# The Val Loop and Its Surroundings: A Minibinder for SsgA

A valine on a surface loop of the sporulation protein SsgA, from Frankiaceae, sits between two glycines, offering a binder both a nonpolar side chain and a stretch of accessible backbone. Around it lie strands, helices and acidic loops. The designs described here are 66-residue minibinders against this site. Every structure and binding outcome comes from computational prediction, and none has been measured.

Target sequence: MSDRWSSEKNSIVGNMPIGQVMGNGERVPLTGLLRFDPTDPIAITLVVRMVGDQMVEWTFARDLLAAGGHQPAGVGDVRIGPSQGDRKWALTISLTGPEGQAELELPSRRVGTFLRQTYAAVPAEMEASLIDWGSEFESLLGPQKPTRDGSPDR

Starting binder: MDFEIELKKYIKYKQNGEPYITYFFRLKPKDSDEPIYVTLRVPEDEAGKITEERLEELYEEYKELQ

Computed backbone of the complex, before any changes:
Amino acid sequence: MSDRWSSEKNSIVGNMPIGQVMGNGERVPLTGLLRFDPTDPIAITLVVRMVGDQMVEWTFARDLLAAGGHQPAGVGDVRIGPSQGDRKWALTISLTGPEGQAELELPSRRVGTFLRQTYAAVPAEMEASLIDWGSEFESLLGPQKPTRDGSPDR
Amino acid sequence: MDFEIELKKYIKYKQNGEPYITYFFRLKPKDSDEPIYVTLRVPEDEAGKITEERLEELYEEYKELQ
Repeated sequence: MSDRWSSEKNSIVGNMPIGQVMGNGERVPLTGLLRFDPTDPIAITLVVRMVGDQMVEWTFARDLLAAGGHQPAGVGDVRIGPSQGDRKWALTISLTGPEGQAELELPSRRVGTFLRQTYAAVPAEMEASLIDWGSEFESLLGPQKPTRDGSPDR
Repeated sequence: MDFEIELKKYIKYKQNGEPYITYFFRLKPKDSDEPIYVTLRVPEDEAGKITEERLEELYEEYKELQ
């Protein structure tokens, strides 16, 4: 069952059907997955095969996904919440990208199973032990403007 | 500011050959125990636009929708 020759098996993957919600309320069936790498436990990657066989990835916080399962959560380019007030069997993820916006509907039970697996592998309390090594913390303020002041040397 | 930044992190990646950065923030409002999760994706050459002023704008917009 488990094997040592699968050295990349540390990642947790949850495959699932995904519905793209259209402006008229219809859902276009897509496929995709959620992926979690225990070496970067703050983040989750959503991978979707869009129409036209284009693969698109979004990365966002694990605890955002967990919060969105219970109530609307998120600001900016990723917002997550239970689908339409009384459709609690599904989860809506709203995404903003260069080509516009997308609304995706994921099955709540599959997302819940995935999250439970990720928290079993790396509990939330262990996340802090990894963030100092995995972040470029100077970037919050943006890169310095290193070359604007005369730019002879960049 | 009406909030504290509890967590900041970024991940660099490419999509269709173009370099992007995704920023994750967890904000703690001064008047609430519920965190606010901000995710921003920008082209790599626009990373300098992610500032405290930008976060305050997003926070205010979020509060108005609540």

Initially, the binder's third strand pairs with the target's backbone at Val75 and Asp77, while its first helix leans on Val75. Its second strand lies across target Ala43, Thr59 and Phe60, and its first reaches Asp40, Ile42 and Leu140. Each mutant carries two binder swaps and is compared with the parent sequence, the best design up to that point. Swaps are carried forward only where stated.

## The binder's sheet and the target's acidic residues

Here K8L with F25Y lowers predicted binding. Binder residue 8, on the first strand, leaves target Leu140 for Ile42, which binder Leu7 relinquishes as the pose shifts. Residue 25 makes no steady contact in either form. The new leucine seems merely to take over its neighbour's contact.

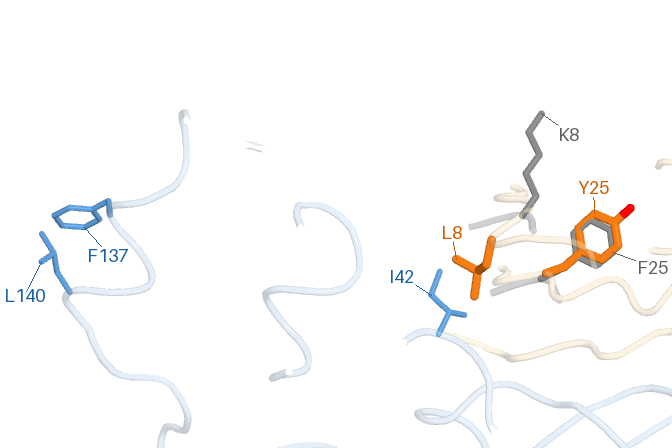
K8L and F25Y near target Ile42, Phe137 and Leu140, with old side chains gray, new ones orange and target residues blue. Dashes in these pictures mark polar contacts in a single prediction; the text follows the consensus of the predictions, so the two can differ.

For binding to the target, K8Q with L58Y is predicted to be unfavorable. Binder Gln8 only grazes target Leu140, where lysine packed. In the binder's helix, Tyr58 reaches target Gly76 as well as Val75, but binder Ile36 and Val38 lose Val75, perhaps displaced by the larger ring.

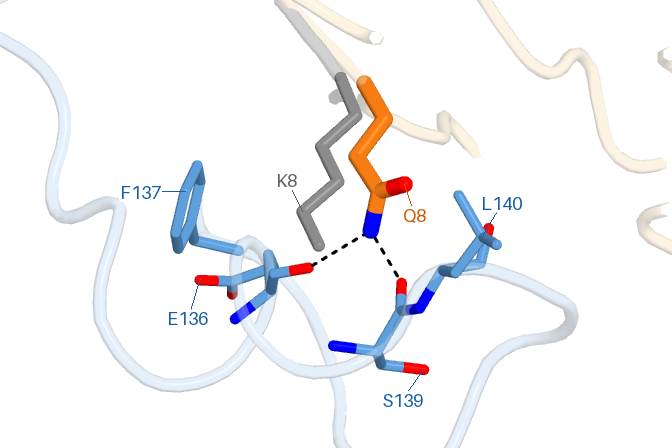
K8Q beside target Phe137 and Leu140.

With T22V and I50R in place, the target is expected to be engaged less well than by the parent sequence. Binder residue 22 skims target Thr59 either way, and Arg50 loses the isoleucine's faint loop contact with target Leu141. The pose shifts, and although binder Glu6 and Tyr10 gain contacts, Lys9 loses target Ile42 and its salt bridge to Asp40, a plausible cost.

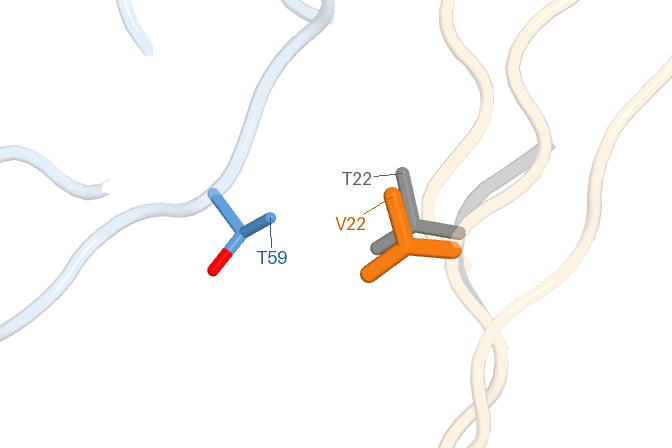
T22V beside target Thr59.

Here R26Q with R41N raises predicted binding, and this mutant becomes the parent sequence. Binder Gln26 replaces a salt bridge to target Asp63 with a hydrogen bond. On the third strand, Asn41 keeps the backbone hydrogen bond to target Asp77 and now packs against it too, suggesting that a short polar side chain fits there. The pose shifts, bringing binder Phe24 onto target Ile42, though neither swap can be credited alone.

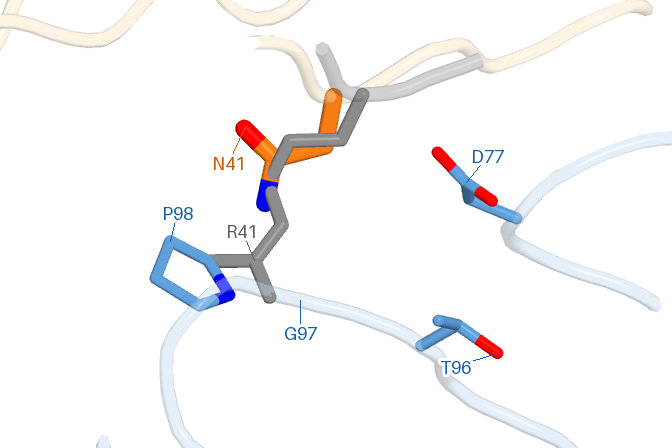
R41N among target Asp77, Thr96, Gly97 and Pro98.

## The target's Trp133 helix and Ile42 patch

The model finds Y10L with F25W strongly unfavorable for binding. In the parent sequence, binder Tyr10 packs against target Trp133 and Glu136, and Phe25 against Phe137. Neither replacement holds a steady contact, and the pose moves. Both rings probably help seat the binder on this target helix.

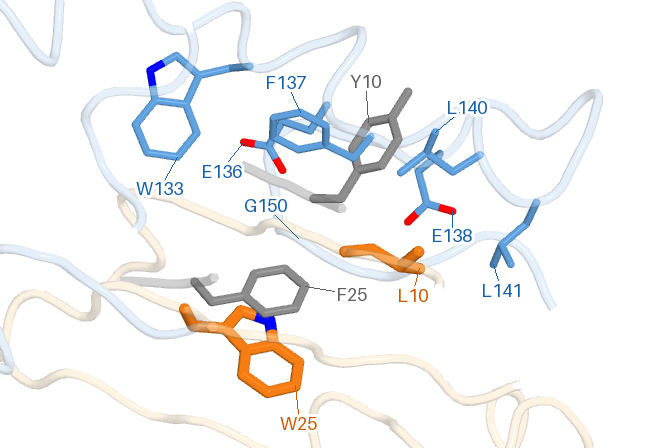
Y10L and F25W near target Trp133, Glu136 and Phe137.

With K9L and L40R in place, predicted engagement is far weaker than that of the parent sequence. Binder Lys9 had lain along target Ile42 and Ala43 while pairing its charge with Asp40, which leucine cannot do. Binder Leu40 had only brushed the target. The mutant cannot be placed reliably, so its contacts are unknown.

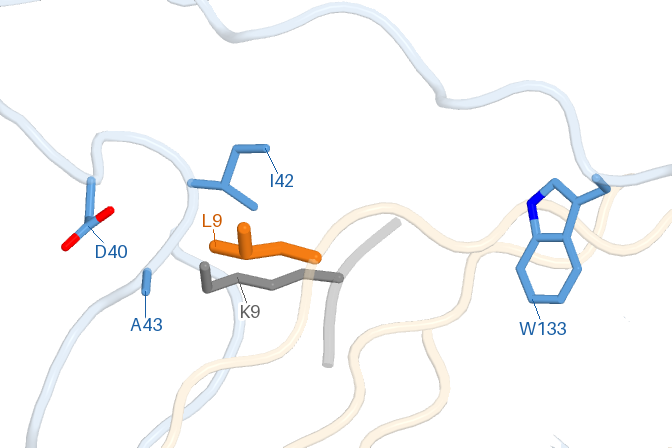
K9L near target Asp40, Ile42 and Ala43.

Here F24I with I50M weakens computed binding. Binder Phe24 spans target Ile42, Ala43, Thr59, Phe60 and Ala61, whereas isoleucine retains only Phe60 and Ala61. Met50 also loses a marginal contact with the target's Leu140 and Leu141, and the pose shifts. The patch appears to need the breadth of an aromatic ring.

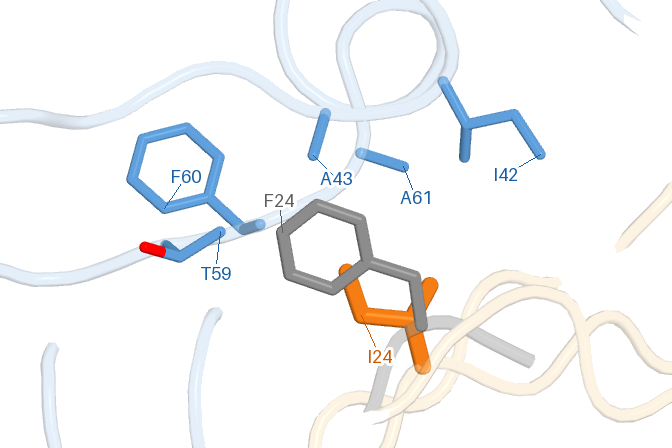
F24I against target Ile42, Ala43, Thr59, Phe60 and Ala61.

Y10T with I50L is predicted to be highly unfavorable. Binder Leu50 grazes the same target leucines as isoleucine did, but Thr10 loses target Trp133 and Glu136, and binder Val38 comes off Val75. As with Y10L, a smaller side chain seems unable to reach the helix.

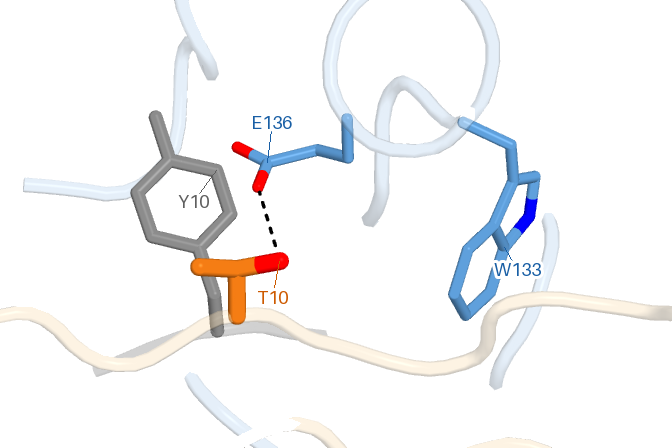
Y10T near target Trp133 and Glu136.

With K9R and V38Q in place, the target is expected to be bound far less well, and no dependable pose emerges. Arginine preserves the charge that binder Lys9 offers target Asp40, but has a bulkier tip. Glutamine puts a polar group where binder Val38 met target Val75. Either could be responsible.

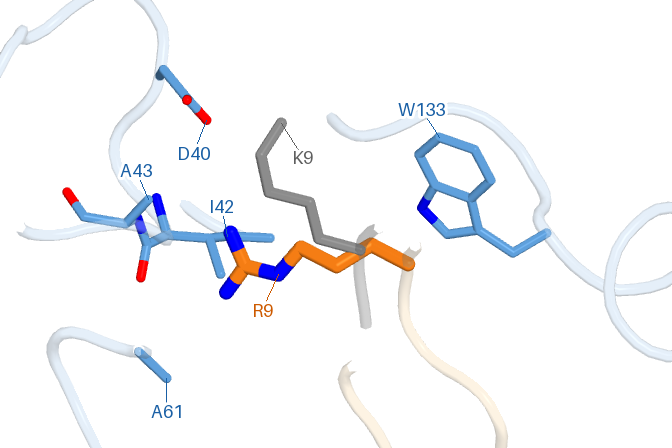
K9R, overlaid on the parent's pose, near target Asp40, Ile42 and Ala43.

## The target's Val75 and Pro98 loops

Here Y13W with L40F sharply lowers predicted binding. Binder Tyr13 packs against target Pro98, which tryptophan only skims. Phe40, like the leucine before it, scarcely meets the target. The pose shifts and binder Leu7 loses target Phe137.

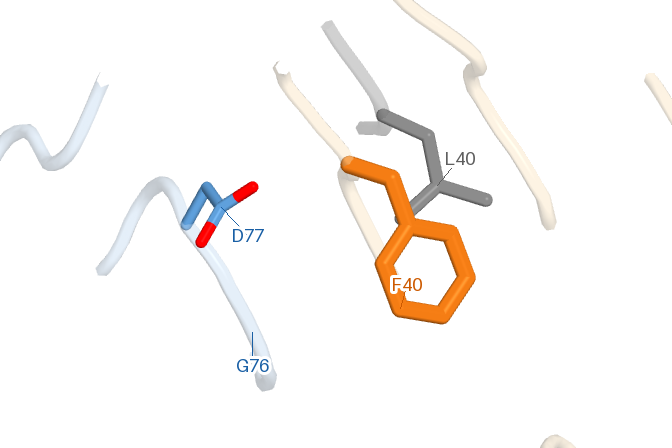
L40F near target Gly76 and Asp77.

L40F with A47L is computed to be very unfavorable. Binder Phe40 only grazes target Asp77, and Leu47 only grazes Leu140, so the contacts do not explain the drop. Every mutant replacing binder Leu40 fares much worse, suggesting that it supports the binder's own fold.

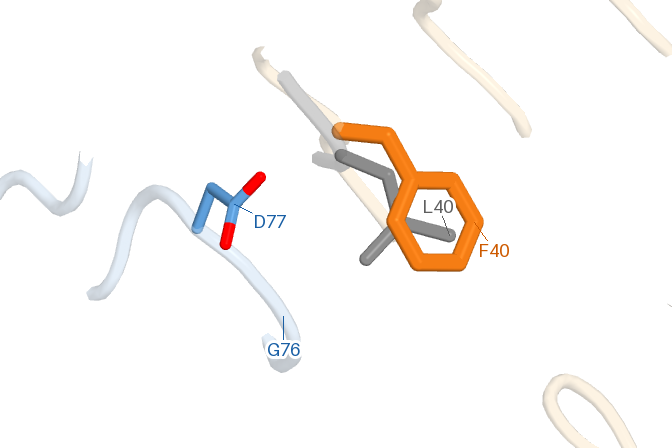
L40F, from the mutant carrying A47L, near target Gly76 and Asp77.

With Y20K and V38L in place, modelled engagement falls far below that of the parent sequence, with no trustworthy pose. Lysine removes the ring that binder Tyr20 laid on target Pro98. Leucine changes the shape facing target Val75 and, lacking valine's β-branch, may suit the binder's strand less well.

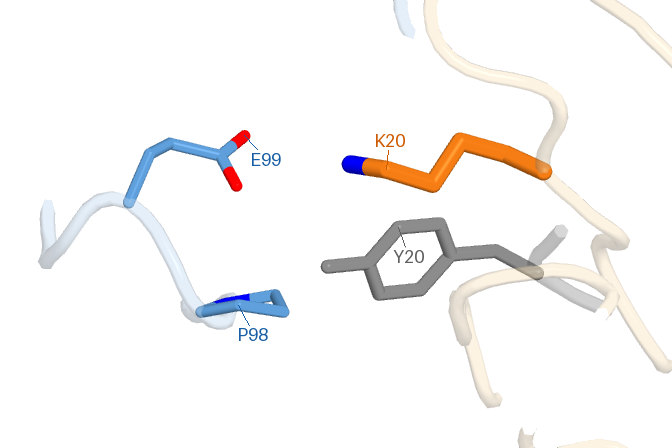
Y20K near target Pro98 and Glu99.

Here K9A with A47F greatly reduces predicted binding. Binder Ala9 touches target Ile42 and Ile131 but cannot form the salt bridge to Asp40, and binder Ile11 loses Thr59. Phe47 gains packing on target Glu136 and Phe137, which apparently does not compensate.

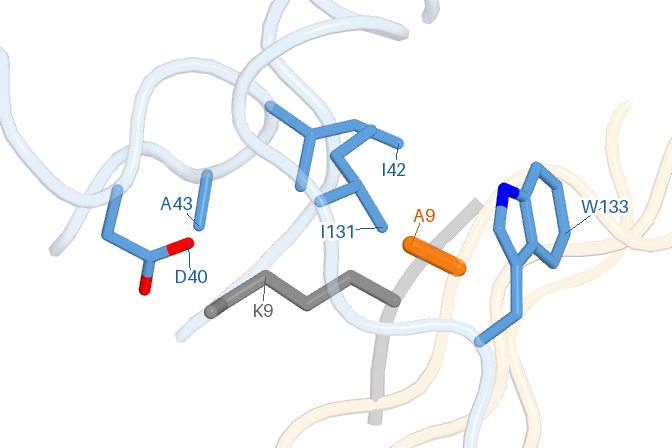
K9A near target Asp40, Ile42, Ala43 and Ile131.

Y20W with Y62W is predicted to be favorable, and both swaps pass into the parent sequence. Binder Trp20 keeps an aromatic face on target Pro98. In the binder's helix, Tyr62 had come to make only glancing contact with target Val75, whereas Trp62 packs on Ala73 and Gly74. These small residues probably leave room for a broad ring, although the two swaps are not tested separately.

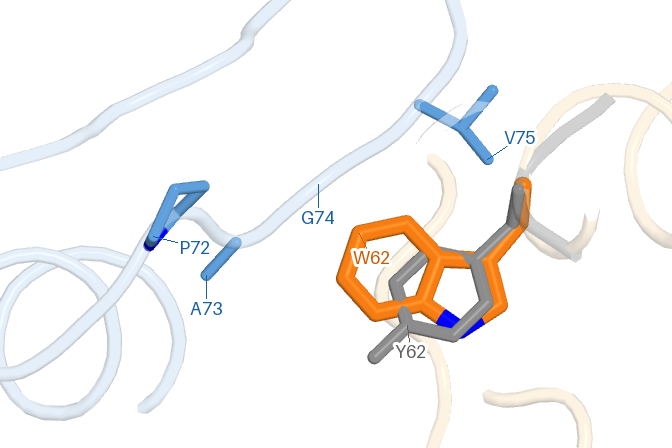
Y62W beside target Pro72, Ala73, Gly74 and Val75.

## Target Asp63 and the binder's first strand

With Q26R and Y37F in place, predicted engagement is weaker than that of the parent sequence. Binder Arg26 forms salt bridges with target Asp63 and Glu127, while Phe37 keeps all the tyrosine's contacts. The cost may lie in the shifted pose, in which binder Leu7, Lys9 and Tyr23 lose their packing on target Phe137, Asp40 and Leu140, respectively.

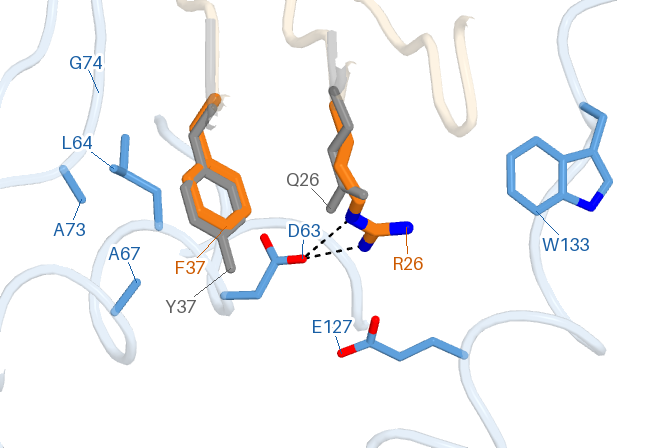
Y37F and Q26R near target Asp63, Leu64, Ala67 and Glu127.

Here E6Q with Y10P lowers predicted binding. Binder residue 6 has no steady contact either way. Pro10 still touches target Trp133 but loses the tyrosine's hydrogen bond to Glu136, and may distort the strand. Consistent with this, binder Lys8 gains salt bridges to target Asp63 and Glu127 while Lys9 loses its own to Asp40.

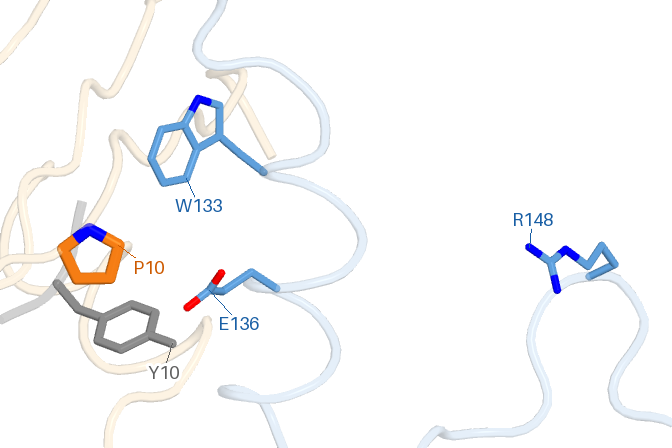
Y10P near target Trp133 and Glu136.

K8L with Q15F has essentially no predicted effect, and the parent sequence is retained. Binder Leu8 packs on target Ile42, which lysine only brushed. Phe15 covers target Pro98 and Glu99 but gives up glutamine's hydrogen bond to Glu99. The pose shifts and binder Gln26 loses its bond to target Asp63, so gains and losses may cancel.

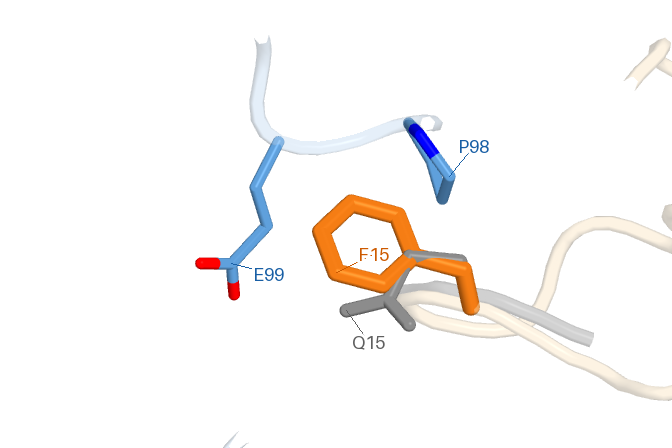
Q15F beside target Pro98 and Glu99.

With E6Q and Y37F in place, the target is expected to be engaged about as well as by the parent sequence, which is kept. Binder Gln6 gains target Leu130, though a pose shift costs contacts elsewhere. Phe37 again packs on target Asp63, Leu64 and Ala67 and bonds to the Val75 backbone, suggesting that these contacts do not need the hydroxyl.

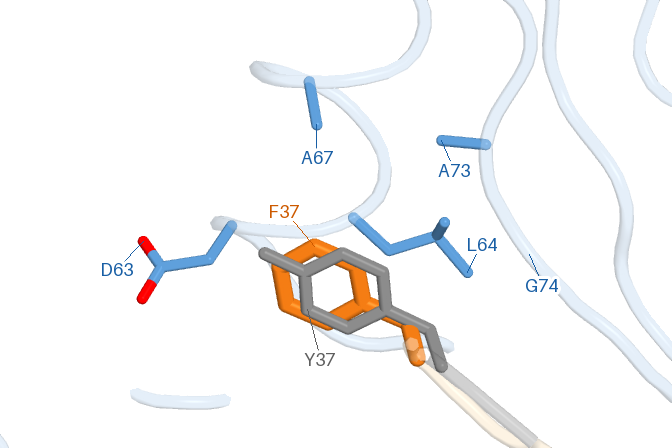
Y37F beside target Asp63, Leu64 and Ala67.

Here Q15F with Q26R raises predicted binding, and both swaps are kept. Binder Phe15 packs on target Pro98 and Glu99, Arg26 restores the salt bridge to target Asp63, and binder Lys8 gains target Leu130. Neither swap gave an improvement with its earlier partner, so their value seems to depend on context.

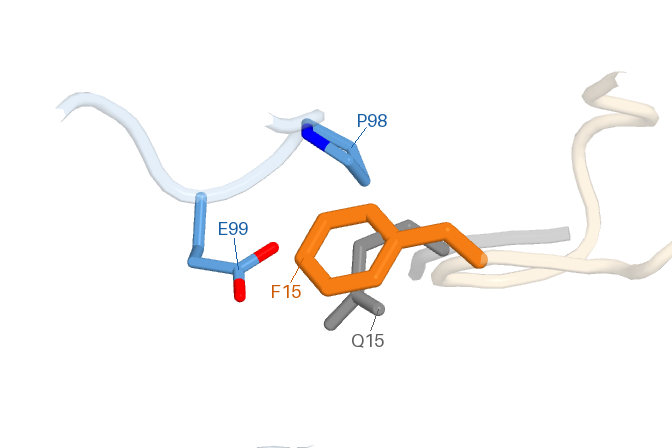
Q15F, from the mutant carrying Q26R, beside target Pro98 and Glu99.

## The interface as a whole

This last mutant is the best design, with a confidently modelled interface and far better predicted binding than the start. Its net swaps are Q15F, Y20W, R41N and Y62W.

Final binder: MDFEIELKKYIKYKFNGEPWITYFFRLKPKDSDEPIYVTLNVPEDEAGKITEERLEELYEEWKELQ

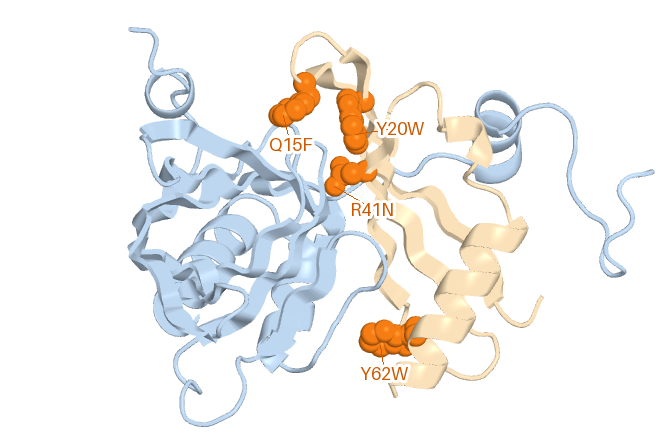
The final complex, with the target pale blue, the binder pale orange and side chains that differ from the start as orange spheres.

The predictions favor a binder anchored by backbone pairing, with residues 37, 39 and 41 bonded to target Val75 and Asp77, and Leu7 to target Ile131. Around the Val75 loop they favor a ring at binder position 37, valine at 38, a short polar residue at 41 and tryptophan at 62. Aromatic side chains also suit binder positions 15 and 20 over target Pro98, position 24 over the patch from Ile42 to Ala61, and position 10 near Ile131 and Trp133. The target's acidic residues are met by binder Lys9 at Asp40, Lys8 at Asp63 and Glu127, and Arg26 at Asp63, although glutamine also serves at position 26.

The predictions argue against shrinking binder Tyr10 or Phe24 and against replacing Lys9, Val38 or Leu40, even conservatively. Because the swaps come in pairs, these preferences are inferences. Together they favor adding aromatic cover over the target's loops while preserving the strands that hold the binder in place.